Researcher: The surface in question is a helical face of a bacterial DUF1330 domain-containing protein, and the binder covering it is a nanobody.

The target sequence is: MATYLVGHIRIKDAILWQQYVDGVRESLRAFAAEVVFRGAKTAVLAGEHPYEQVVLIHFADQAMLQQWFSSQEYQSLIPLRDRAAEVMIASYEG

The starting nanobody is: QVQLVESGGGLVQPGGSLRLSCVASGFTVSDYIMNWFRQAPGKEREFVAGVFAVDGSTYYADSVKGRFTVSRDDAKNTVYLQMNSLKPEDTGVYYCKRLALGGLPGLWGQGTQVTVSS

Here is the predicted structure of the unmutated complex.
């Protein structure tokens, strides 16, 4: 079943965030994953949503996403990620 | 044209110390986030330590906190890993990595062997 990672981002340091994005792109190559969408929030149409940006990444299945997320290469980027932004990251099937 | 060359590995007894060097050519190390990784036989490369470009602050894997120190000498274009209180589980090939930035791919060195054995 196709799996999608959805990341919601509030950027704290734009330069470090770009470095994180570059590192993530490289870390995804071994997992046949694809960044499907990046966007900036234009409005909250209902409810509360404090984040400013969103990313959508496609993986073949949940196992591939979990292997990537737990990989040492991705895990090594987490200190950069957390210094660069506040994030909420979740996965979805569909 | 660009490369990273690690050195300083060797055989050391448990509790000993080693200092690894990573000399960069073709780019300025202080412009990039630099990491150390290590790889034991049959395992994936494991993150060890890193240094941020912007302010030189450092961060570490839990398994090495308090024992290892990463540092950067901008005049020599070199990153160091000081390894103290070495344990047999620290055995592996140690790699220096320049993180990807602005379309440039990540760059790995060739590695240097560290063996901790009685």
């Amino acid at each position: 079943m196709a799996t999608y990672l959805v990341g919601h981002i509030r950027i704290k340091d734009a330069i470090l965030w770009q470095q994180y994005v570059d590192g993530v792109r490289e870390s995804l190559r071994a997992f046949a994953a694809e960044v499907v969408f990046r966007g900036a929030k234009t409005a909250v149409l209902a409810g509360e949503h404090p984040y400013e940006q969103v990313v959508l990444i496609h993986f073949a299945d949940q196992a591939m996403l979990q292997q990537w997320f737990s990989s040492q290469e991705y895990q090594s980027l987490i200190p950069l990620r957390d210094r660069a932004a506040e994030v909420m990251i979740a996965s979805y099937e569909g | 044209q660009v490369q990273l060359v690690e050195s300083g590995g060797g055989l050391v007894q448990p509790g000993g110390s080693l200092r690894l060097s990573c000399v960069a050519s073709g780019f300025t190390v202080s412009d990039y986030i630099m990491n150390w990784f290590r790889q034991a036989p049959g395992k994936e490369r494991e993150f060890v330590a890193g240094v941020f470009a912007v302010d030189g602050s450092t961060y570490y894997a839990d398994s090495v906190k308090g024992r290892f120190t990463v540092s950067r000498d901008d005049a020599k274009n070199t990153v160091y890993l000081q390894m103290n209180s070495l344990k047999p589980e620290d055995t592996g090939v140690y790699y220096c990595k320049r993180l990807a930035l602005g379309g440039l791919p990540g760059l790995w060195g060739q590695g240097t062997q560290v063996t901790v054995s009685s």

How do they meet?

Modeller: CDR3 lies along the target helix carrying Q19, D22 and E26. CDR2 and part of the framework cover the helical stretch from target Q72 to R83, and CDR1 reaches between the two. Numbering is sequential along each chain, not an antibody scheme. All structures and binding effects here come from computation, not measurement. Every substitution is in the nanobody, and each variant is compared with the parent sequence, the best design up to that point.

Researcher: Take N35->V, F52->D, Y59->V and L99->M together. F52 rests against target L80 and R83, and Y59 against P79, while N35 and L99 only graze S76 and L77. Is the set harmful or helpful?

Modeller: Very harmful, the prediction suggests, and no reliable pose emerges. Losing aromatic cover over target P79 and L80 is a plausible cause, but the four substitutions cannot be separated.

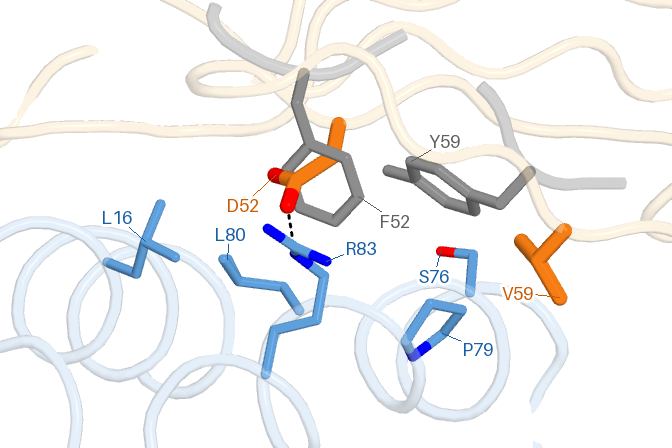
F52->D and Y59->V near target P79, L80 and R83, with old side chains gray, new ones orange and target residues blue. In every panel, a dashed line is a polar contact in that particular model; the text counts only contacts that most of the models share.

Researcher: G103 in CDR3 brushes target D22. Does the G103->T variant bind more tightly or more loosely?

Modeller: More tightly, as predicted, so it becomes the parent sequence. T103 makes no lasting target contact, but the neighbouring G102 backbone gains a hydrogen bond to target R25. Threonine is less flexible than glycine and may settle the loop into a useful shape.

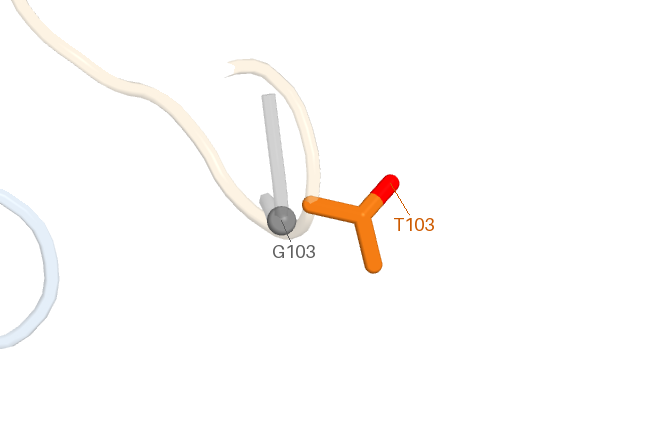
G103->T, with no target residue close enough to be drawn.

Researcher: G106, also in CDR3, hydrogen-bonds to target E26 through its backbone. Is G106->S predicted to be an improvement?

Modeller: Yes, and it is carried forward. Serine keeps the backbone bond and adds one from its hydroxyl to E26, while nanobody K97 loses its salt bridge to that glutamate. A short donor right beside the carboxylate seems to be worth the trade.

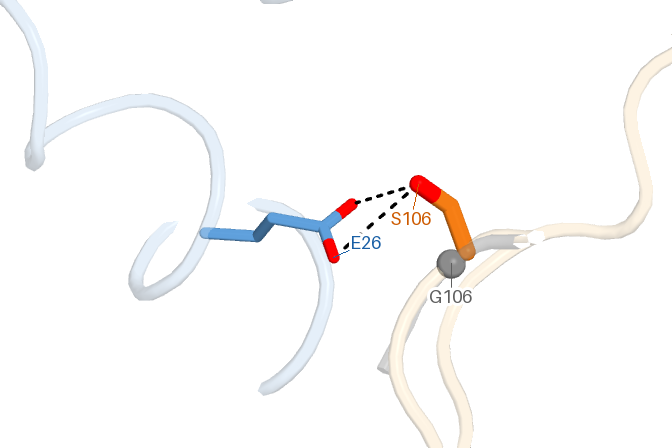
G106->S beside target E26.

Researcher: D55 in CDR2 forms a salt bridge with target R83. Does D55->T hurt binding?

Modeller: Yes, it hurts predicted binding badly, leaving no dependable pose. Threonine has no negative charge to pair with the arginine, which suggests that the bridge anchors CDR2.

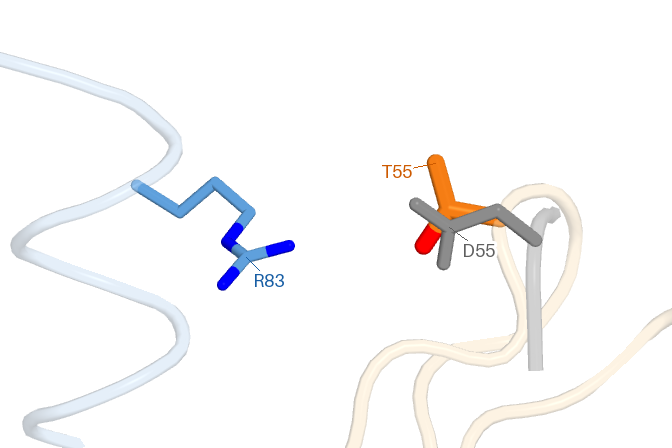
D55->T beside target R83.

Researcher: I33 in CDR1 sits against target Q19 and L80. Does I33->A tighten or loosen the modelled complex?

Modeller: It loosens the modelled complex. Alanine only skims Q19 and loses L80, although nanobody F52 picks up target P79. With the loops as they are, a methyl group is probably too small to span the two helices.

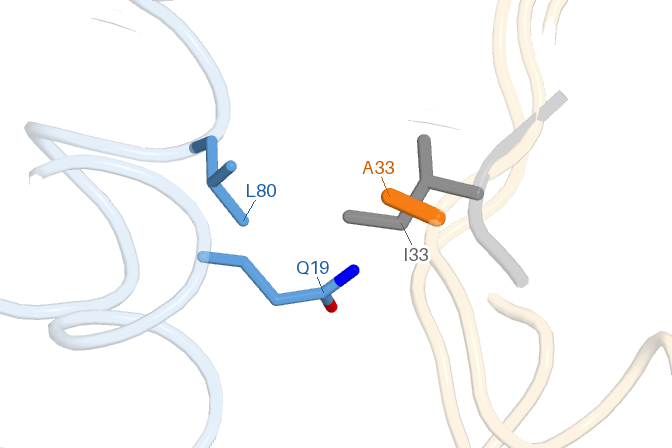
I33->A with target Q19 and L80.

Researcher: Consider F52->I, Y59->N, L101->M and G102->Y. F52 covers target L80 and R83, Y59 covers P79, L101 leans on Q19, and the G102 backbone bonds to D22. Harmful or helpful?

Modeller: Severely harmful in the model, which cannot place the nanobody with confidence. CDR2 loses aromatic rings while CDR3 gains bulk at a close approach to the target, and either could be responsible.

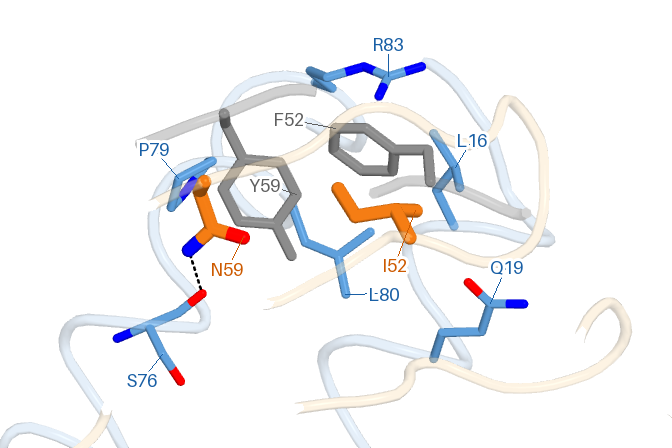
F52->I and Y59->N, with target residues including P79, L80 and R83.

Researcher: What about A53->G, V54->G, T103->D and S106->G? A53 and T103 have no steady partner, V54 grazes target R83, and S106 bonds to E26. Is binding tighter or looser?

Modeller: Much looser, by prediction. Positions 53, 54 and 103 make no lasting contact. G106 keeps only the backbone bond to target E26, and the bridge from nanobody K97 returns. The glycines may slacken both loops, and D103 adds negative charge near an acidic helix, but no single cause is isolated.

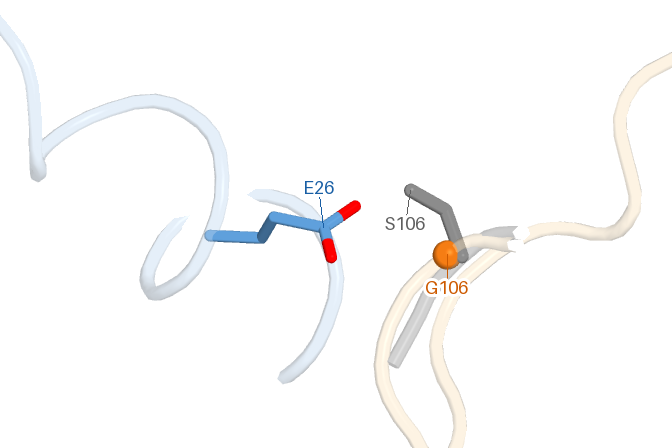
S106->G beside target E26.

Researcher: Now S57->H, Y59->K, L101->F and G102->K. S57 hydrogen-bonds to target R83, Y59 lies on P79, L101 on Q19, and the G102 backbone bonds to D22. Is this a predicted improvement?

Modeller: No, a large step backward, with no trustworthy pose. Larger side chains could crowd the interface, and a lysine at 59 is a poor match for the target's nonpolar proline. Their shares of the loss are unknown.

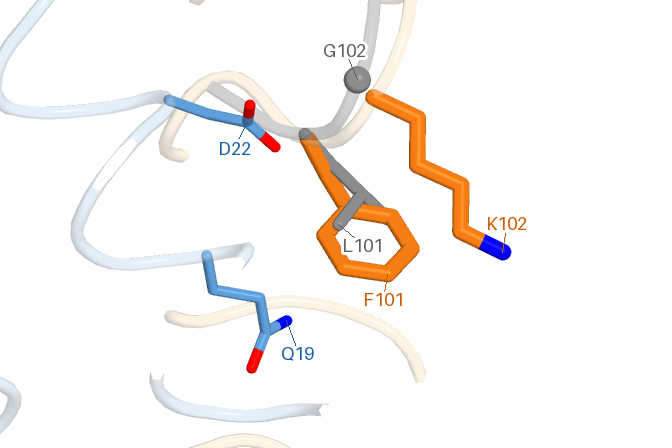
L101->F and G102->K overlaid on the parent's pose, with target Q19 and D22.

Researcher: Does Y59->I alone, replacing the ring that lies on target P79, hurt binding?

Modeller: Yes, predicted binding falls sharply and the pose becomes uncertain. Isoleucine is hydrophobic, so that property is evidently not enough. A flat aromatic face probably suits the proline ring better than a branched chain does. Losing Y59 could also suffice to explain the earlier combinations that replace it.

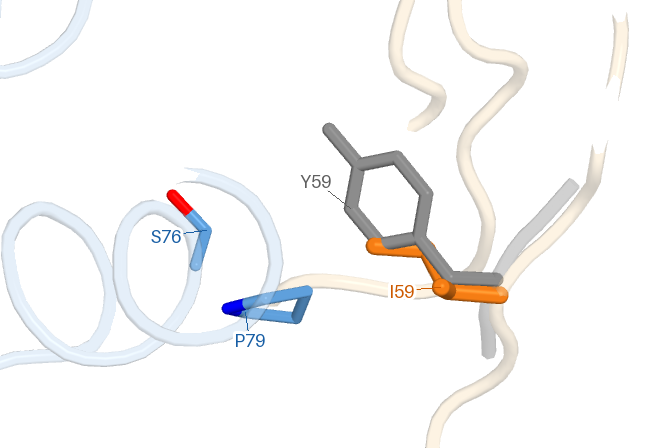
Y59->I near target S76 and P79.

Researcher: I33->V shortens the side chain touching target Q19 and L80. Does the modelled complex tighten or loosen?

Modeller: The modelled complex loosens. Like alanine, valine barely reaches Q19 and no longer meets L80. In this parent sequence, the full length of isoleucine appears to matter.

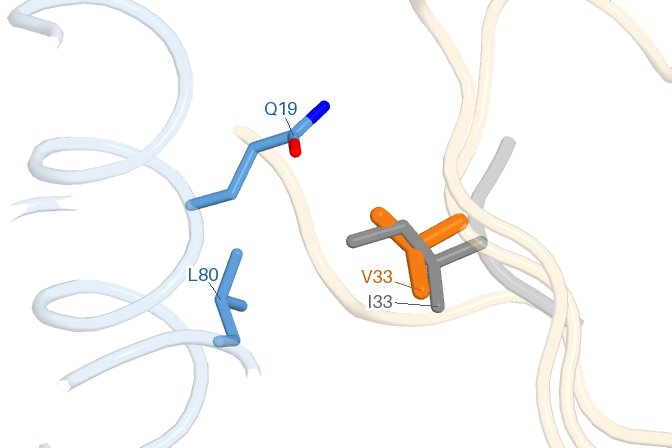
I33->V with target Q19 and L80.

Researcher: Try D55->E, S57->G, Y59->R and P105->V. D55 and S57 both engage target R83, Y59 covers P79, and P105 brushes E26. Harmful or helpful?

Modeller: Strongly harmful, as computed, and no convincing pose is found. Glutamate preserves the charge at 55, but with Y59 also gone, this variant cannot tell us whether a longer acid would serve.

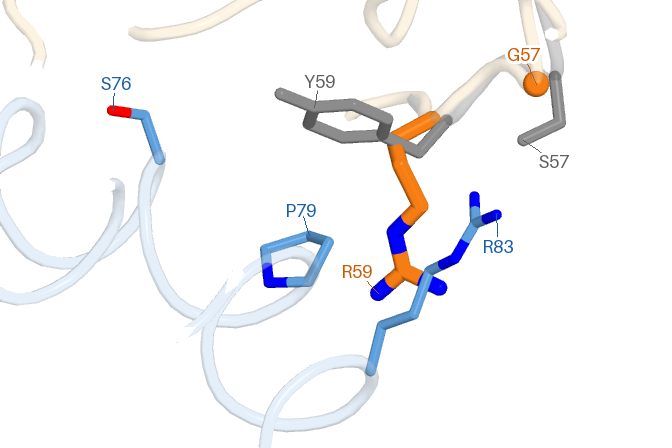
Y59->R and S57->G overlaid on the parent's pose, with target S76, P79 and R83.

Researcher: D55->N keeps the shape of the residue bridging to target R83. Does it bind more tightly or more loosely?

Modeller: Far more loosely, according to the prediction. N55 holds no steady contact with the target. Since asparagine is nearly the same size as aspartate, this result and the threonine one both point to the negative charge as what matters.

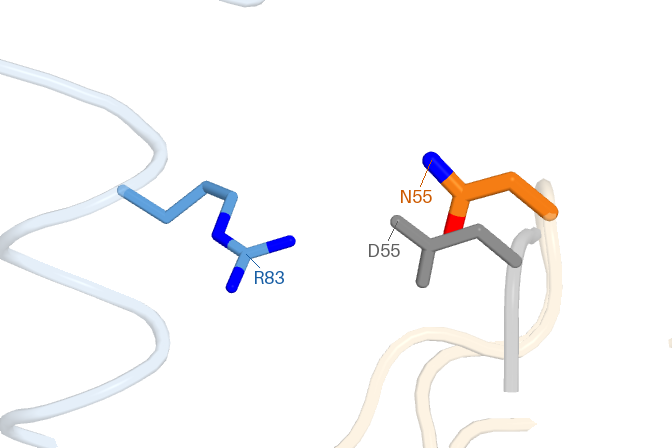
D55->N beside target R83.

Researcher: Take I33->A, A53->P, S57->A and L101->P. I33 touches target Q19 and L80, A53 has no steady partner, S57 bonds to R83, and L101 leans on Q19. Is this a predicted improvement?

Modeller: Yes, and all four enter the parent sequence. The backbones of nanobody A33 and D31 now hydrogen-bond to target Q19, and A33 reaches L80. P53 settles against target L16, F52 against P79, and L99 against L77. Meanwhile A57 only grazes R83, P101 only grazes D22, and framework E44 loses a hydrogen bond to the target's Q72 backbone.

I33->A alone weakens predicted binding, so context matters. Smaller side chains and stiffening prolines may together let the loops sit closer, but no one substitution can be credited.

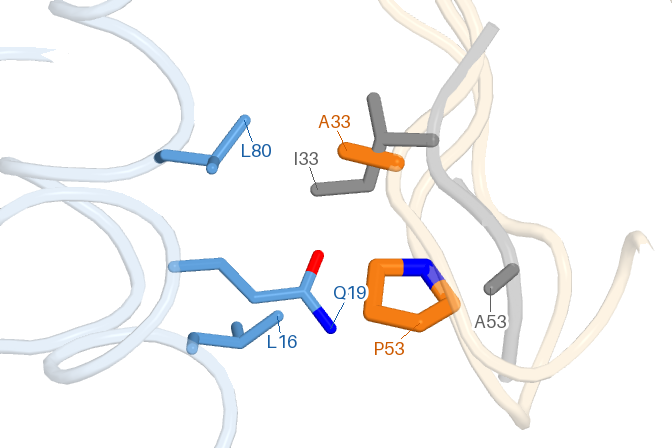
I33->A and A53->P with target L16, Q19 and L80.

Researcher: The G102 backbone bonds to target D22 and R25. Does G102->S hurt binding?

Modeller: Yes, the model has it binding less well. The backbone bonds remain, so the contacts don't explain the loss. The loop may need a backbone shape that glycine adopts most easily.

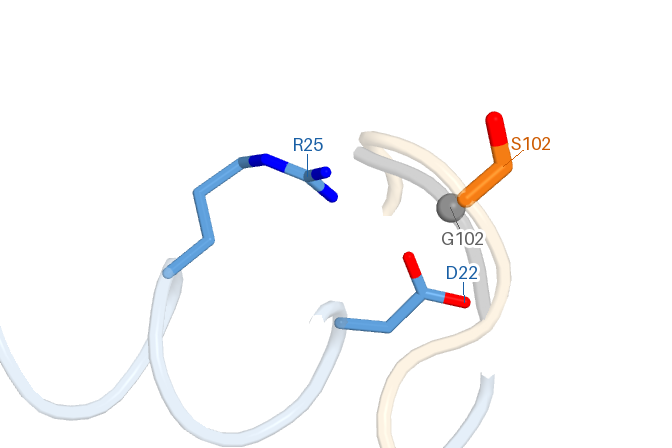
G102->S with target D22 and R25.

Researcher: L99 in CDR3 now rests on target L77. Does L99->T tighten or loosen the complex?

Modeller: Neither; the modelled complex is about as stable, and the parent sequence keeps leucine. Threonine gives up L77 and lightly touches target Q19 and L80, so the leucine contact seems to contribute little.

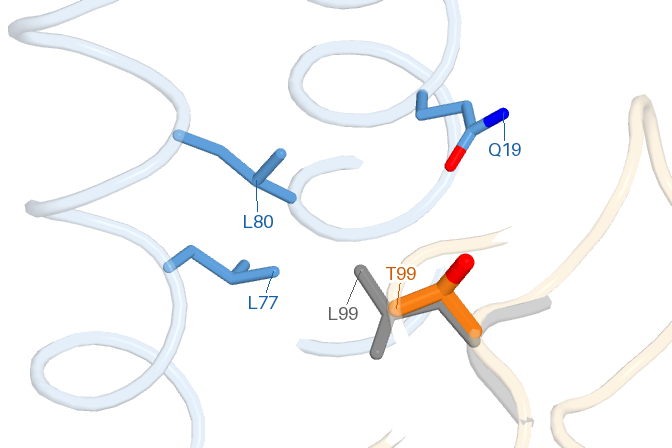
L99->T with target Q19, L77 and L80.

Researcher: S106 bonds to target E26 through both backbone and side chain. Is S106->G on its own harmful or helpful?

Modeller: Harmful, the computation indicates. Only the backbone bond survives. This mirrors the earlier gain from serine and supports the hydroxyl as its source.

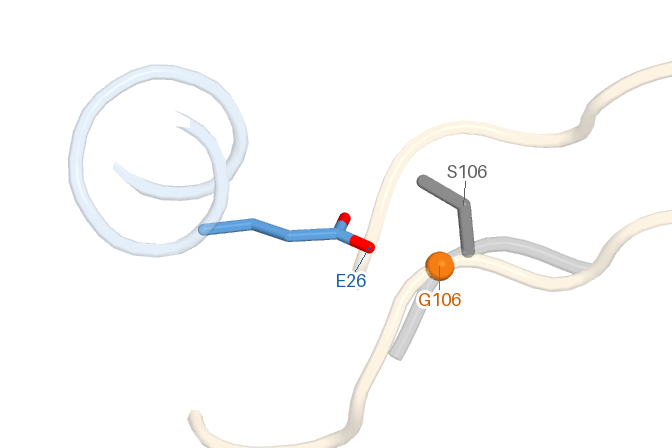
S106->G beside target E26.

Researcher: G102->V puts a branched side chain where the backbone meets target D22 and R25. Tighter or looser?

Modeller: Predicted binding is much looser. Valine presses against D22 and the backbone bond to that residue is lost, though the one to R25 stays. With serine costing less and valine more, the position appears to have little tolerance for a side chain.

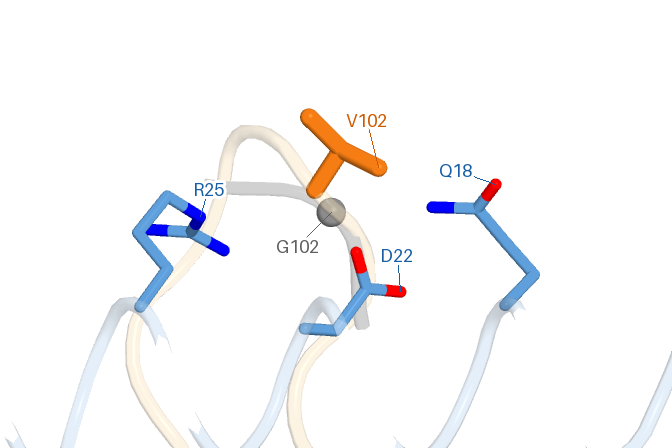
G102->V with target Q18, D22 and R25.

Researcher: D31 in CDR1 bonds to target Q19 through its backbone. Is D31->K predicted to be an improvement?

Modeller: No, it is roughly equal, and D31 stays. Lysine makes the same backbone bond, which probably explains why reversing the charge matters so little here.

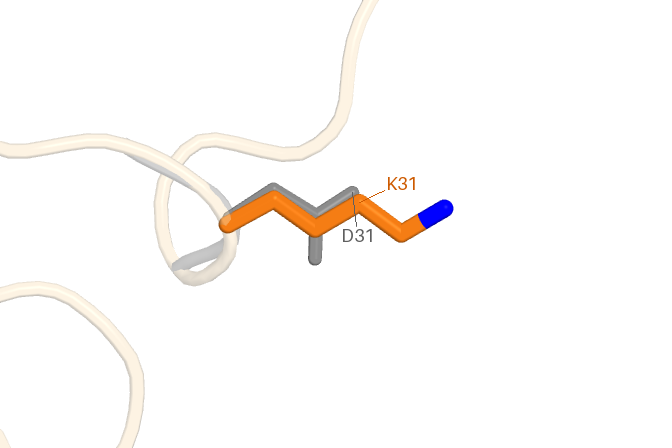
D31->K, with no target residue close enough to be drawn.

Researcher: Consider P53->L, D55->Y, P101->N and P105->G. P53 touches target L16, D55 bridges to R83, and P101 and P105 skim D22 and E26. Do they hurt binding?

Modeller: Yes, heavily in the prediction, which gives no reliable pose. Removing the charge at 55 could be enough, judging from the single substitutions there. Replacing the prolines may also relax the loops, but that effect is not separable.

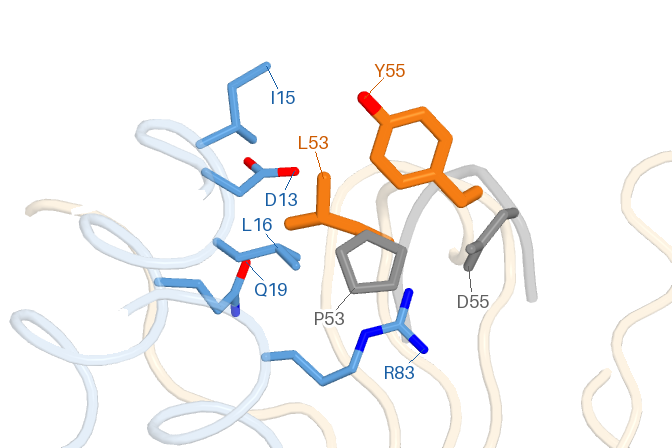
P53->L and D55->Y, with target residues including L16, Q19 and R83.

Researcher: Which design comes out best overall?

Modeller: The one carrying I33->A, A53->P, S57->A, L101->P, G103->T and G106->S. It is predicted to bind far better than the starting nanobody, with a confidently modelled interface.

Its sequence is: QVQLVESGGGLVQPGGSLRLSCVASGFTVSDYAMNWFRQAPGKEREFVAGVFPVDGATYYADSVKGRFTVSRDDAKNTVYLQMNSLKPEDTGVYYCKRLAPGTLPSLWGQGTQVTVSS

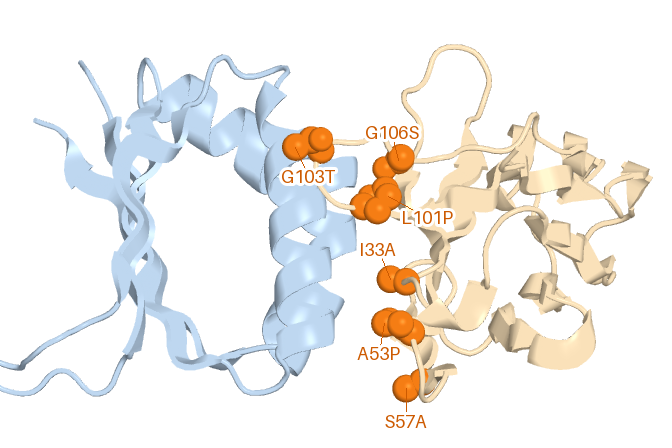
The whole final complex, with the target pale blue, the nanobody pale orange and the side chains that differ from the start as orange spheres.

Researcher: What does this target want from a binder?

Modeller: Around target P79 and R83, the predictions favor an aromatic ring on the proline, supplied by nanobody Y59, and a negative charge facing the arginine, supplied by D55. F52 spreads across target L16, P79, L80 and R83, and framework F37, E46 and F47 cover Q72 and S76, though none of these is varied alone.

Along the other helix, the predictions favor close backbone contact: CDR1 against target Q19, and CDR3 against D22, R25, E26 and R29. That goes with glycine at nanobody position 102, threonine at 103, and a serine hydroxyl at 106 for target E26. Position 33 does better with isoleucine in the original loops, and alanine is favored only in company with P53, A57 and P101. Positions 31 and 99 tolerate the substitutions tried.

The changes to avoid, on these predictions, are neutralizing D55, removing the ring at 59, adding a side chain at 102, dropping the hydroxyl at 106, and shrinking I33 on its own.